# Designing a minibinder against a fungal malate dehydrogenase

The target is a malate dehydrogenase from the Aspergillaceae, and the sequence used may represent just one domain of it. The binding site consists of an extended segment near its N-terminus and the helices that follow.

Target sequence: MTTAKQSRYYADPEKAKEFAAALLVKAGLESEDARSMAECLVLADVRGVDTHGLARLPQYLDRVSNGRVNARPSIKITDKTPVVAHLDGDNGFGFVVATRGMDEAIKRA

Starting minibinder, 71 residues: GDVVETIRVPAIADDGREVEIELVLRRSRDPEEDVSRYALEARVDGQVLTLPVLKFYDPETPLPVYARFLS

The predicted pose of the binder on its target:
Amino acid sequence: MTTAKQSRYYADPEKAKEFAAALLVKAGLESEDARSMAECLVLADVRGVDTHGLARLPQYLDRVSNGRVNARPSIKITDKTPVVAHLDGDNGFGFVVATRGMDEAIKRA
Amino acid sequence: GDVVETIRVPAIADDGREVEIELVLRRSRDPEEDVSRYALEARVDGQVLTLPVLKFYDPETPLPVYARFLS
Repeated sequence: MTTAKQSRYYADPEKAKEFAAALLVKAGLESEDARSMAECLVLADVRGVDTHGLARLPQYLDRVSNGRVNARPSIKITDKTPVVAHLDGDNGFGFVVATRGMDEAIKRA
Repeated sequence: GDVVETIRVPAIADDGREVEIELVLRRSRDPEEDVSRYALEARVDGQVLTLPVLKFYDPETPLPVYARFLS
């Protein structure tokens, strides 16, 4: 006899963002980077991209706490030609590096 | 492991009940290797949830969602 199935729950994404951002700041990220990363994680959950969402936050915290990821990268963008630039992420989180790279690309457009 | 942070998050169950989900981040340390290990737990009414059942709603139109890797 089957006992019971577990209900699904639809949580407030704003509270989840606050939680993730606060934890990333405690792990050493700058506030703006932490907020940006938290938004990406929760957006992935909202859009159903389950392998990059809030459930992965412990693994990201593990990586930064053990030094595999740089919490405060000095991200450098170097122009190679008028239409080509190199981005040095300084071993930062991909979310943070990609967001800052996108912001710079927008400025140069 | 030790509780690092807890937050209570409003949620709606798929049967329409308004509930509160407790999100708990725990940390344990290996004293020999000085390495932190984190774990995330969600609870409703004292019952631990598996993370695939926890979704997030769009405030305009609540939808089932789940996390996935972005490459």

All structures and changes in binding described here are computed, and none has been checked by measurement. Each round makes one or two swaps in the current lead, initially the starting design, and is judged against it. Swaps always refer to the binder.

## The paired strands and the helical edge

Round 1 combines A11H and K55E. Predicted binding falls steeply, and both are discarded. In the lead, binder Ala11 rests against target Ala11, while the backbone of binder Lys55 hydrogen-bonds to target Tyr9 and Ala11. The variant has no reliable pose, so its contacts cannot be read. A bulky ring or a reversed charge could disturb this strand pairing, but the two effects cannot be separated.

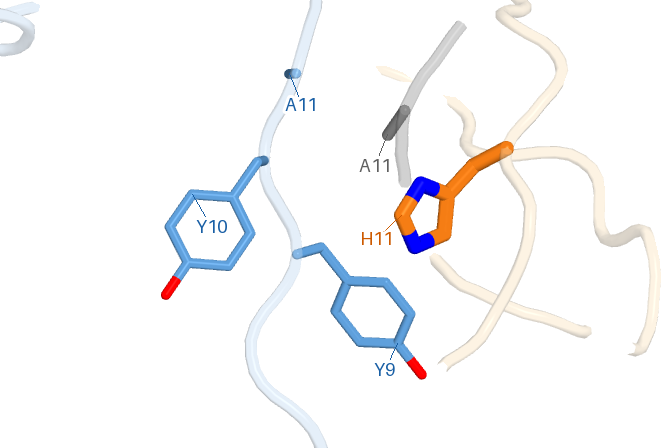
A11H, overlaid on the earlier pose beside target Tyr9, Tyr10 and Ala11, with the old side chain gray, the new one orange and target residues blue. Only one of the repeated predictions is pictured each time, with dashes for its possible hydrogen bonds; the discussion ignores those that don't recur across predictions.

Round 2 makes D14E and Y38K. Against the current lead, the variant is predicted to be equivalent, so the lead stands. Binder loop residue 14 keeps its hydrogen bonds to target Arg8 and now reaches Tyr10. On binder strand 3, Lys38 preserves the tyrosine's packing on target Pro58, Leu61 and Asp62, adding a salt bridge to Asp62 and a hydrogen bond to Ser65. Such polar contacts may do little more than replace interactions with water.

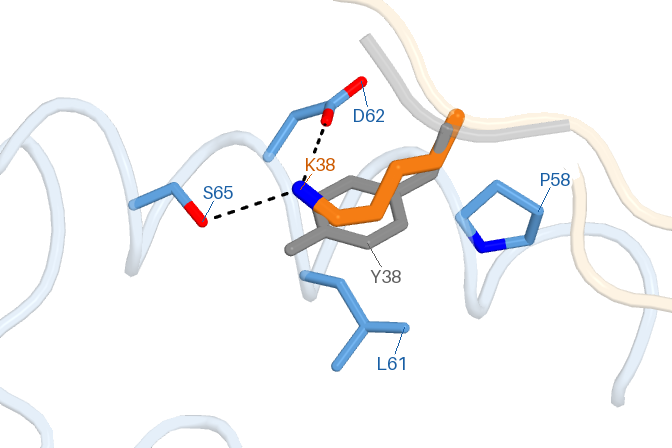
Y38K beside target Pro58, Leu61, Asp62 and Ser65.

In round 3, the K55I variant is predicted to bind worse and is dropped. Residue 55, on binder strand 4, retains its backbone hydrogen bonds and packing on target Tyr10, and now touches Arg8. Elsewhere, binder Leu40 loses target Leu54. A rigid, branched side chain may fit less well here than flexible lysine, though the local contacts show no clear defect.

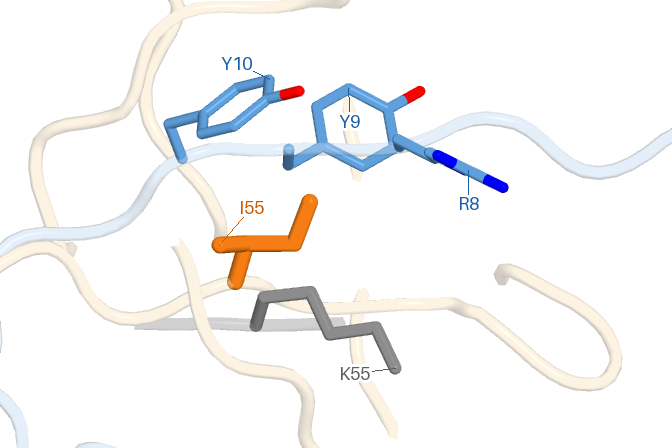
K55I beside target Arg8, Tyr9 and Tyr10.

## The binder's tail and the target's helices

Round 4 introduces F69V. Predicted binding moves in neither direction, and the lead is unchanged. Neither side chain makes steady contact with the target from this loop near the binder's C-terminus, which fits the neutral result.

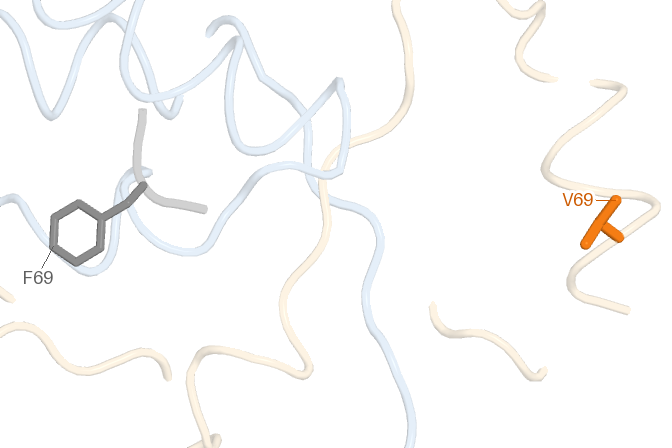
F69V, with the old binder overlaid on the new pose and no target residue near enough to draw.

Round 5 pairs Y38W with F69W. The pair is computed to be worse than the current lead and is set aside. Binder Trp38 makes the same contacts as tyrosine with target Pro58, Leu61 and Asp62, while binder Trp69 remains clear of the target. The larger rings find no new partners, and the contacts do not explain the decline.

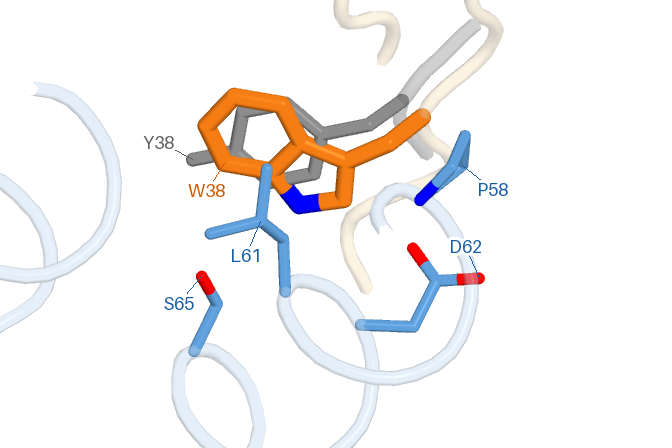
Y38W beside target Pro58, Leu61, Asp62 and Ser65.

In round 6, the I7L and L25M variant is predicted to bind better and becomes the current lead. On binder strand 1, Leu7 adds target Glu18 to the existing contacts with Lys15 and Phe19. On strand 2, binder Leu25 touched target Leu23 and Leu61, whereas methionine also reaches Phe19, Leu57 and Pro58. Its long, flexible, nonpolar chain plausibly fills the space between the target's helices, although the credit belongs to the pair.

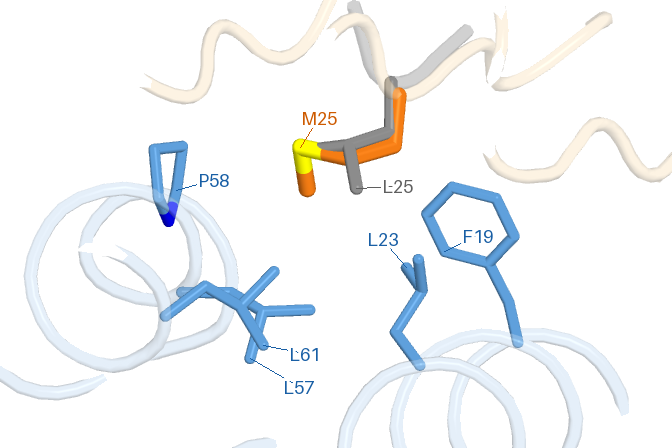
L25M among target Phe19, Leu23, Leu57, Pro58 and Leu61.

## Loops along the target's N-terminal segment

Round 7 makes D14H and L63K. Predicted binding stays about level, and neither is adopted. Binder His14 keeps the backbone-to-backbone hydrogen bond with target Arg8 but loses aspartate's other hydrogen bond and its packing there. Binder loop residue 63 has no steady target contact in either form. Together with round 2, this suggests that the backbone at position 14 matters more than the side chain.

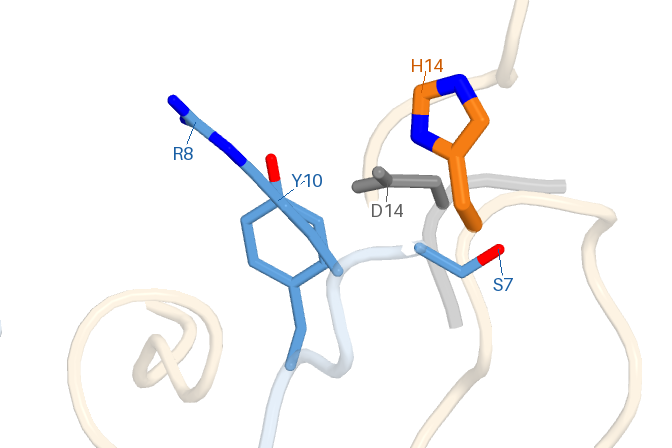
D14H beside target Ser7, Arg8 and Tyr10.

Round 8 tests L49I alone. It is predicted to bind better than the current lead and replaces it. Both isomers pack on target Tyr9 from a binder loop, but binder Val53 now joins them on that ring, and binder Asp14 gains a salt bridge to target Arg8. Isoleucine's branching near the backbone may settle the loop around the tyrosine.

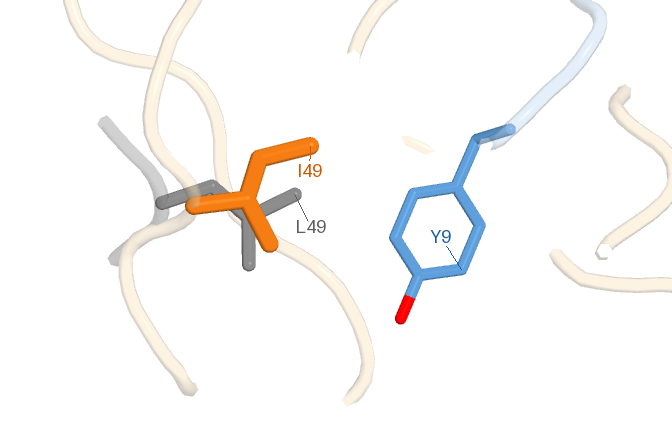
L49I beside target Tyr9.

## The hydrophobic face of the sheet

In round 9, the L40W variant is dropped, with weaker predicted binding. Leucine on binder strand 3 packs on target Phe19, Leu54 and Pro58. Tryptophan adds Ala55, Leu57 and a hydrogen bond to the backbone of Leu54, but binder Pro10 loses its backbone hydrogen bond to target Asp12. The large ring may gain its contacts by levering the paired strands apart.

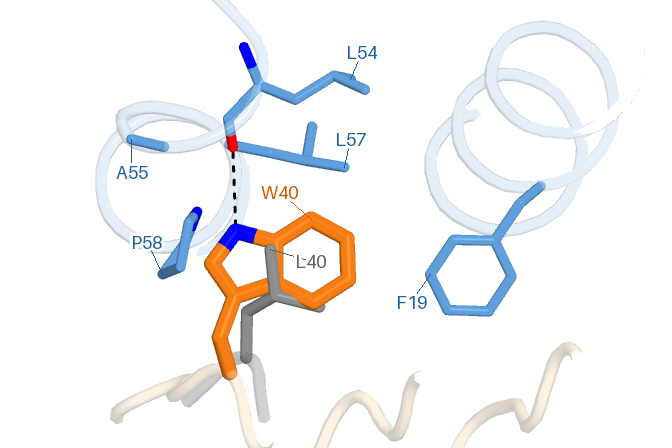
L40W among target Phe19, Leu54, Ala55, Leu57 and Pro58.

Round 10 combines L23Q and P59Q. Predicted binding goes down, so the lead stands. Leu23 on binder strand 2 packed on target Phe19, which glutamine only grazes. Binder loop residue 59 gives up its contact with target Pro13. The pose shifts, and the backbone bond to target Asp12 is lost. Polar amides are probably poor partners for these nonpolar rings.

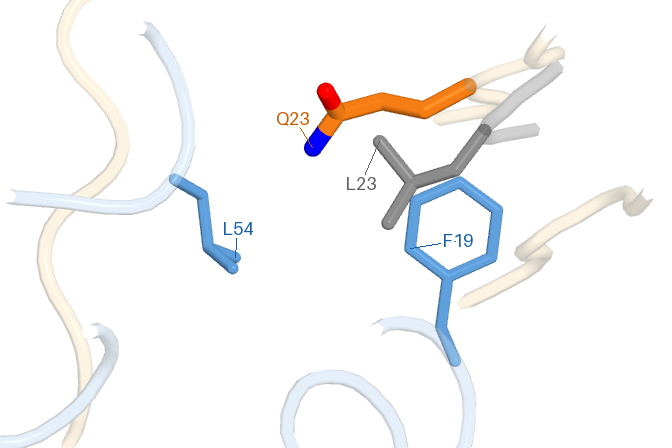
L23Q beside target Phe19 and Leu54.

## Strand pairing and its flanking side chains

Round 11 makes A39I and F56H. Relative to the current lead, predicted binding is worse, and both are discarded. Residue 39 on binder strand 3 only brushes target Pro58 in either form. On strand 4, binder Phe56 touched target Ala11, Pro13, Ala16 and Asp45, while histidine keeps only Pro13. Backbone bonds from binder Lys55 and Tyr57 to the target strand also disappear, suggesting that the smaller, more polar ring anchors this strand poorly.

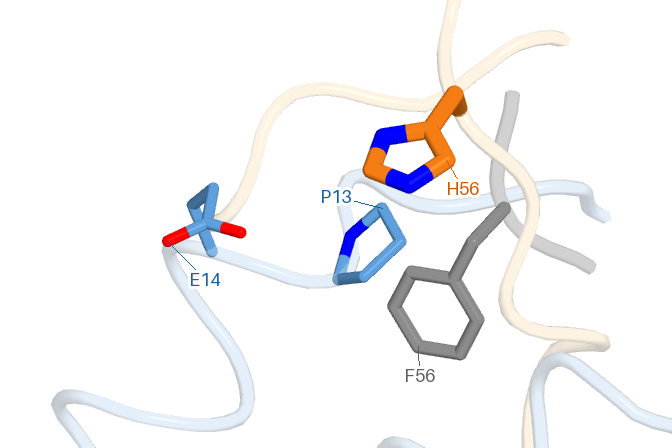
F56H beside target Pro13 and Glu14, with the old binder overlaid on the new pose.

In round 12, the I12T and L54D variant is predicted to bind worse and is not kept. Thr12 on binder strand 1 preserves the backbone bond to target Tyr10. On strand 4, binder Leu54 lay lightly against target Tyr9 and Ala11, whereas aspartate sits close to target Asp50. Repulsion between these acids may explain why the pose shifts and binder Val53 loses its backbone bond to target Tyr9.

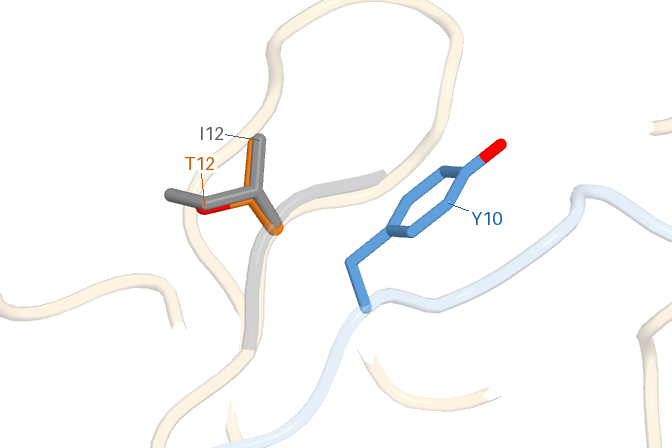
I12T beside target Tyr10.

Round 13 pairs V9K with L40M. The predicted direction is downward, and the lead remains. Binder Met40 keeps leucine's target partners. On binder strand 1, Val9 packed on target Asp12 and Lys15, but lysine touches only Lys15, and the neighboring backbone bond to Asp12 is lost. Valine's preference for strands may matter, as may placing lysine beside lysine, though neither swap is tested alone.

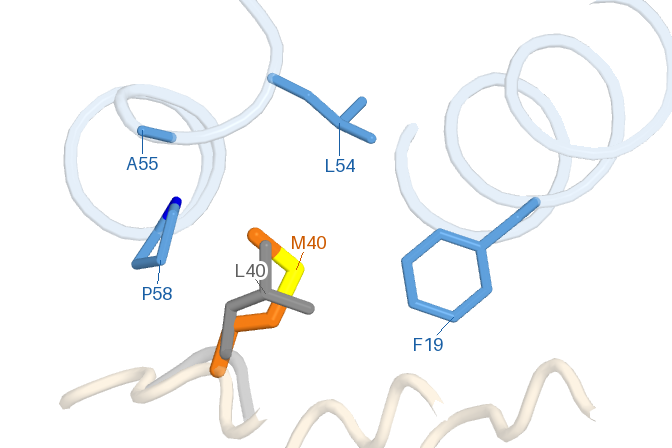
L40M among target Phe19, Leu54, Ala55 and Pro58.

Round 14 tests F56L. It is modelled as equivalent to the current lead, which keeps Phe56. Leucine retains phenylalanine's partners and adds target Val42, Val46 and Leu54, while binder Leu40 loses target Leu54. Read alongside round 11, this suggests that the pocket needs a nonpolar side chain but not necessarily an aromatic one.

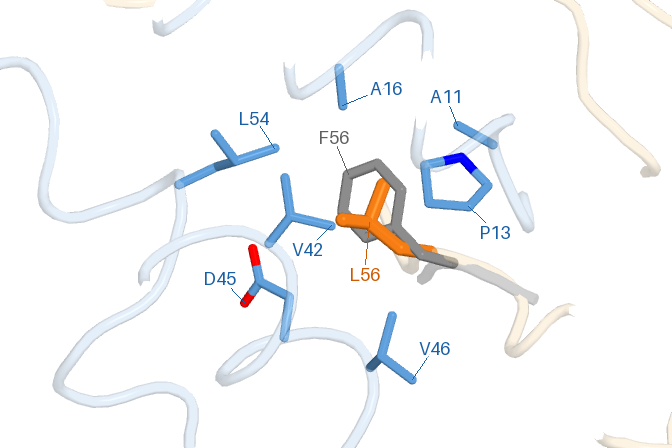
F56L among target Ala11, Pro13, Ala16, Val42, Asp45, Val46 and Leu54.

In round 15, the A11M and T50S variant is predicted to bind far worse and is dropped. Binder Met11 spreads from target Ala11 onto Tyr9 and Tyr10, while binder loop residue 50 loses its hydrogen bond to target Gln6. The backbone bond to target Asp12 and the salt bridge to Arg8 also go. Both variants that enlarge binder Ala11 fare very poorly, which suggests crowding, although each carries a second swap.

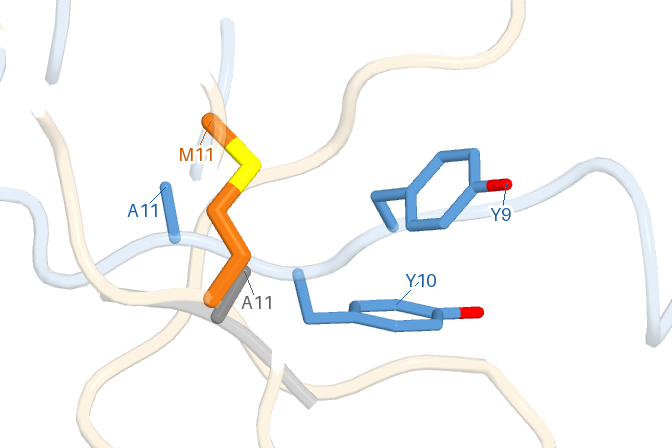
A11M beside target Tyr9, Tyr10 and Ala11.

## The rim of the interface

Round 16 makes E5Y and A13K, both on binder strand 1. Predicted binding rises, and this variant becomes the current lead. Glu5 packed on target Phe19 and Leu23 and formed a salt bridge with Lys26. Tyrosine trades that bridge for packing on target Ala22 and Lys26. Binder Lys13 keeps alanine's contact with target Tyr9 and adds Ser7. Broader surface coverage may outweigh the loss of this bridge and the one to target Arg8, but the swaps' shares are unknown.

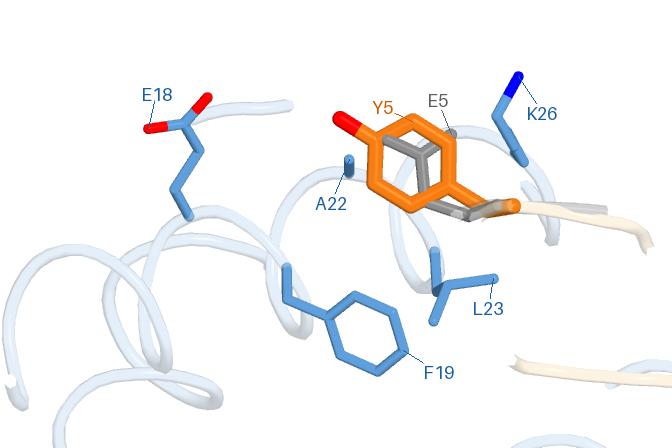
E5Y beside target Glu18, Phe19, Ala22, Leu23 and Lys26.

Round 17 introduces S36V. Compared with the current lead, predicted binding is about the same, and serine stays. This residue on binder strand 3 hydrogen-bonds to target Asn66 through its backbone, which valine does equally well. A new hydrogen bond from binder Tyr38 to target Ser65 brings no evident benefit.

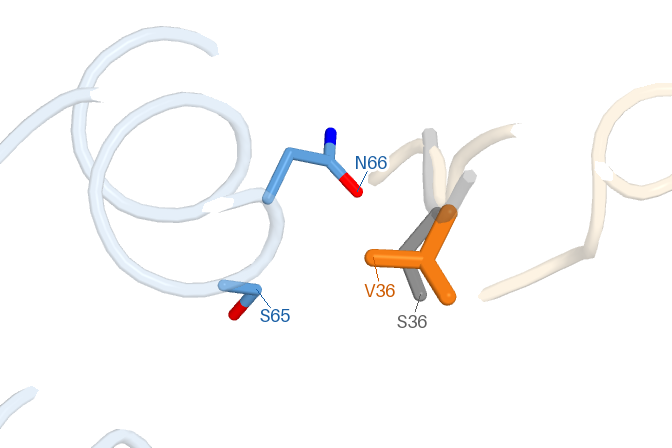
S36V beside target Ser65 and Asn66.

## What the target asks of a binder

The best design is the lead from round 16, carrying E5Y, I7L, A13K, L25M and L49I. It is predicted to bind far better than the starting design, with a confidently modelled interface.

Final sequence: GDVVYTLRVPAIKDDGREVEIELVMRRSRDPEEDVSRYALEARVDGQVITLPVLKFYDPETPLPVYARFLS

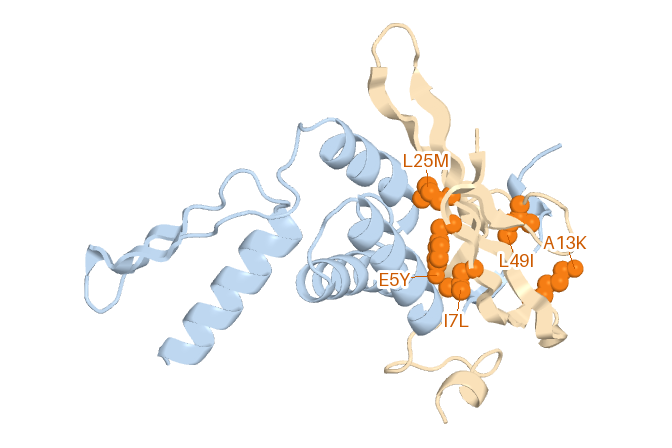
The final complex, with the target pale blue, the binder pale orange and the side chains that differ from the start as orange spheres.

The predictions favor a binder that preserves backbone pairing with target Arg8 through Asp12, using binder positions 10, 12, 14, 53, 55 and 57. Alongside that pairing, they favor a small residue at binder position 11, valine at 9, lysine over isoleucine at 55, and phenylalanine or leucine at 56. Target Tyr9 suits a nonpolar surround that includes binder Ile49.

Against the target's helices, especially Phe19, Leu23, Pro58 and Leu61, the favored side chains give fitted hydrophobic cover: binder Tyr5, Leu7, Leu23, Met25 and Leu40. Binder positions 14 and 36 appear more tolerant.

The predictions disfavor tryptophan at binder position 40 and, on the evidence of paired swaps, bulk at 11, polar residues at 23 or 56, and an acid near target Asp50. Extra contacts appear to be of little use when they cost the strand pairing.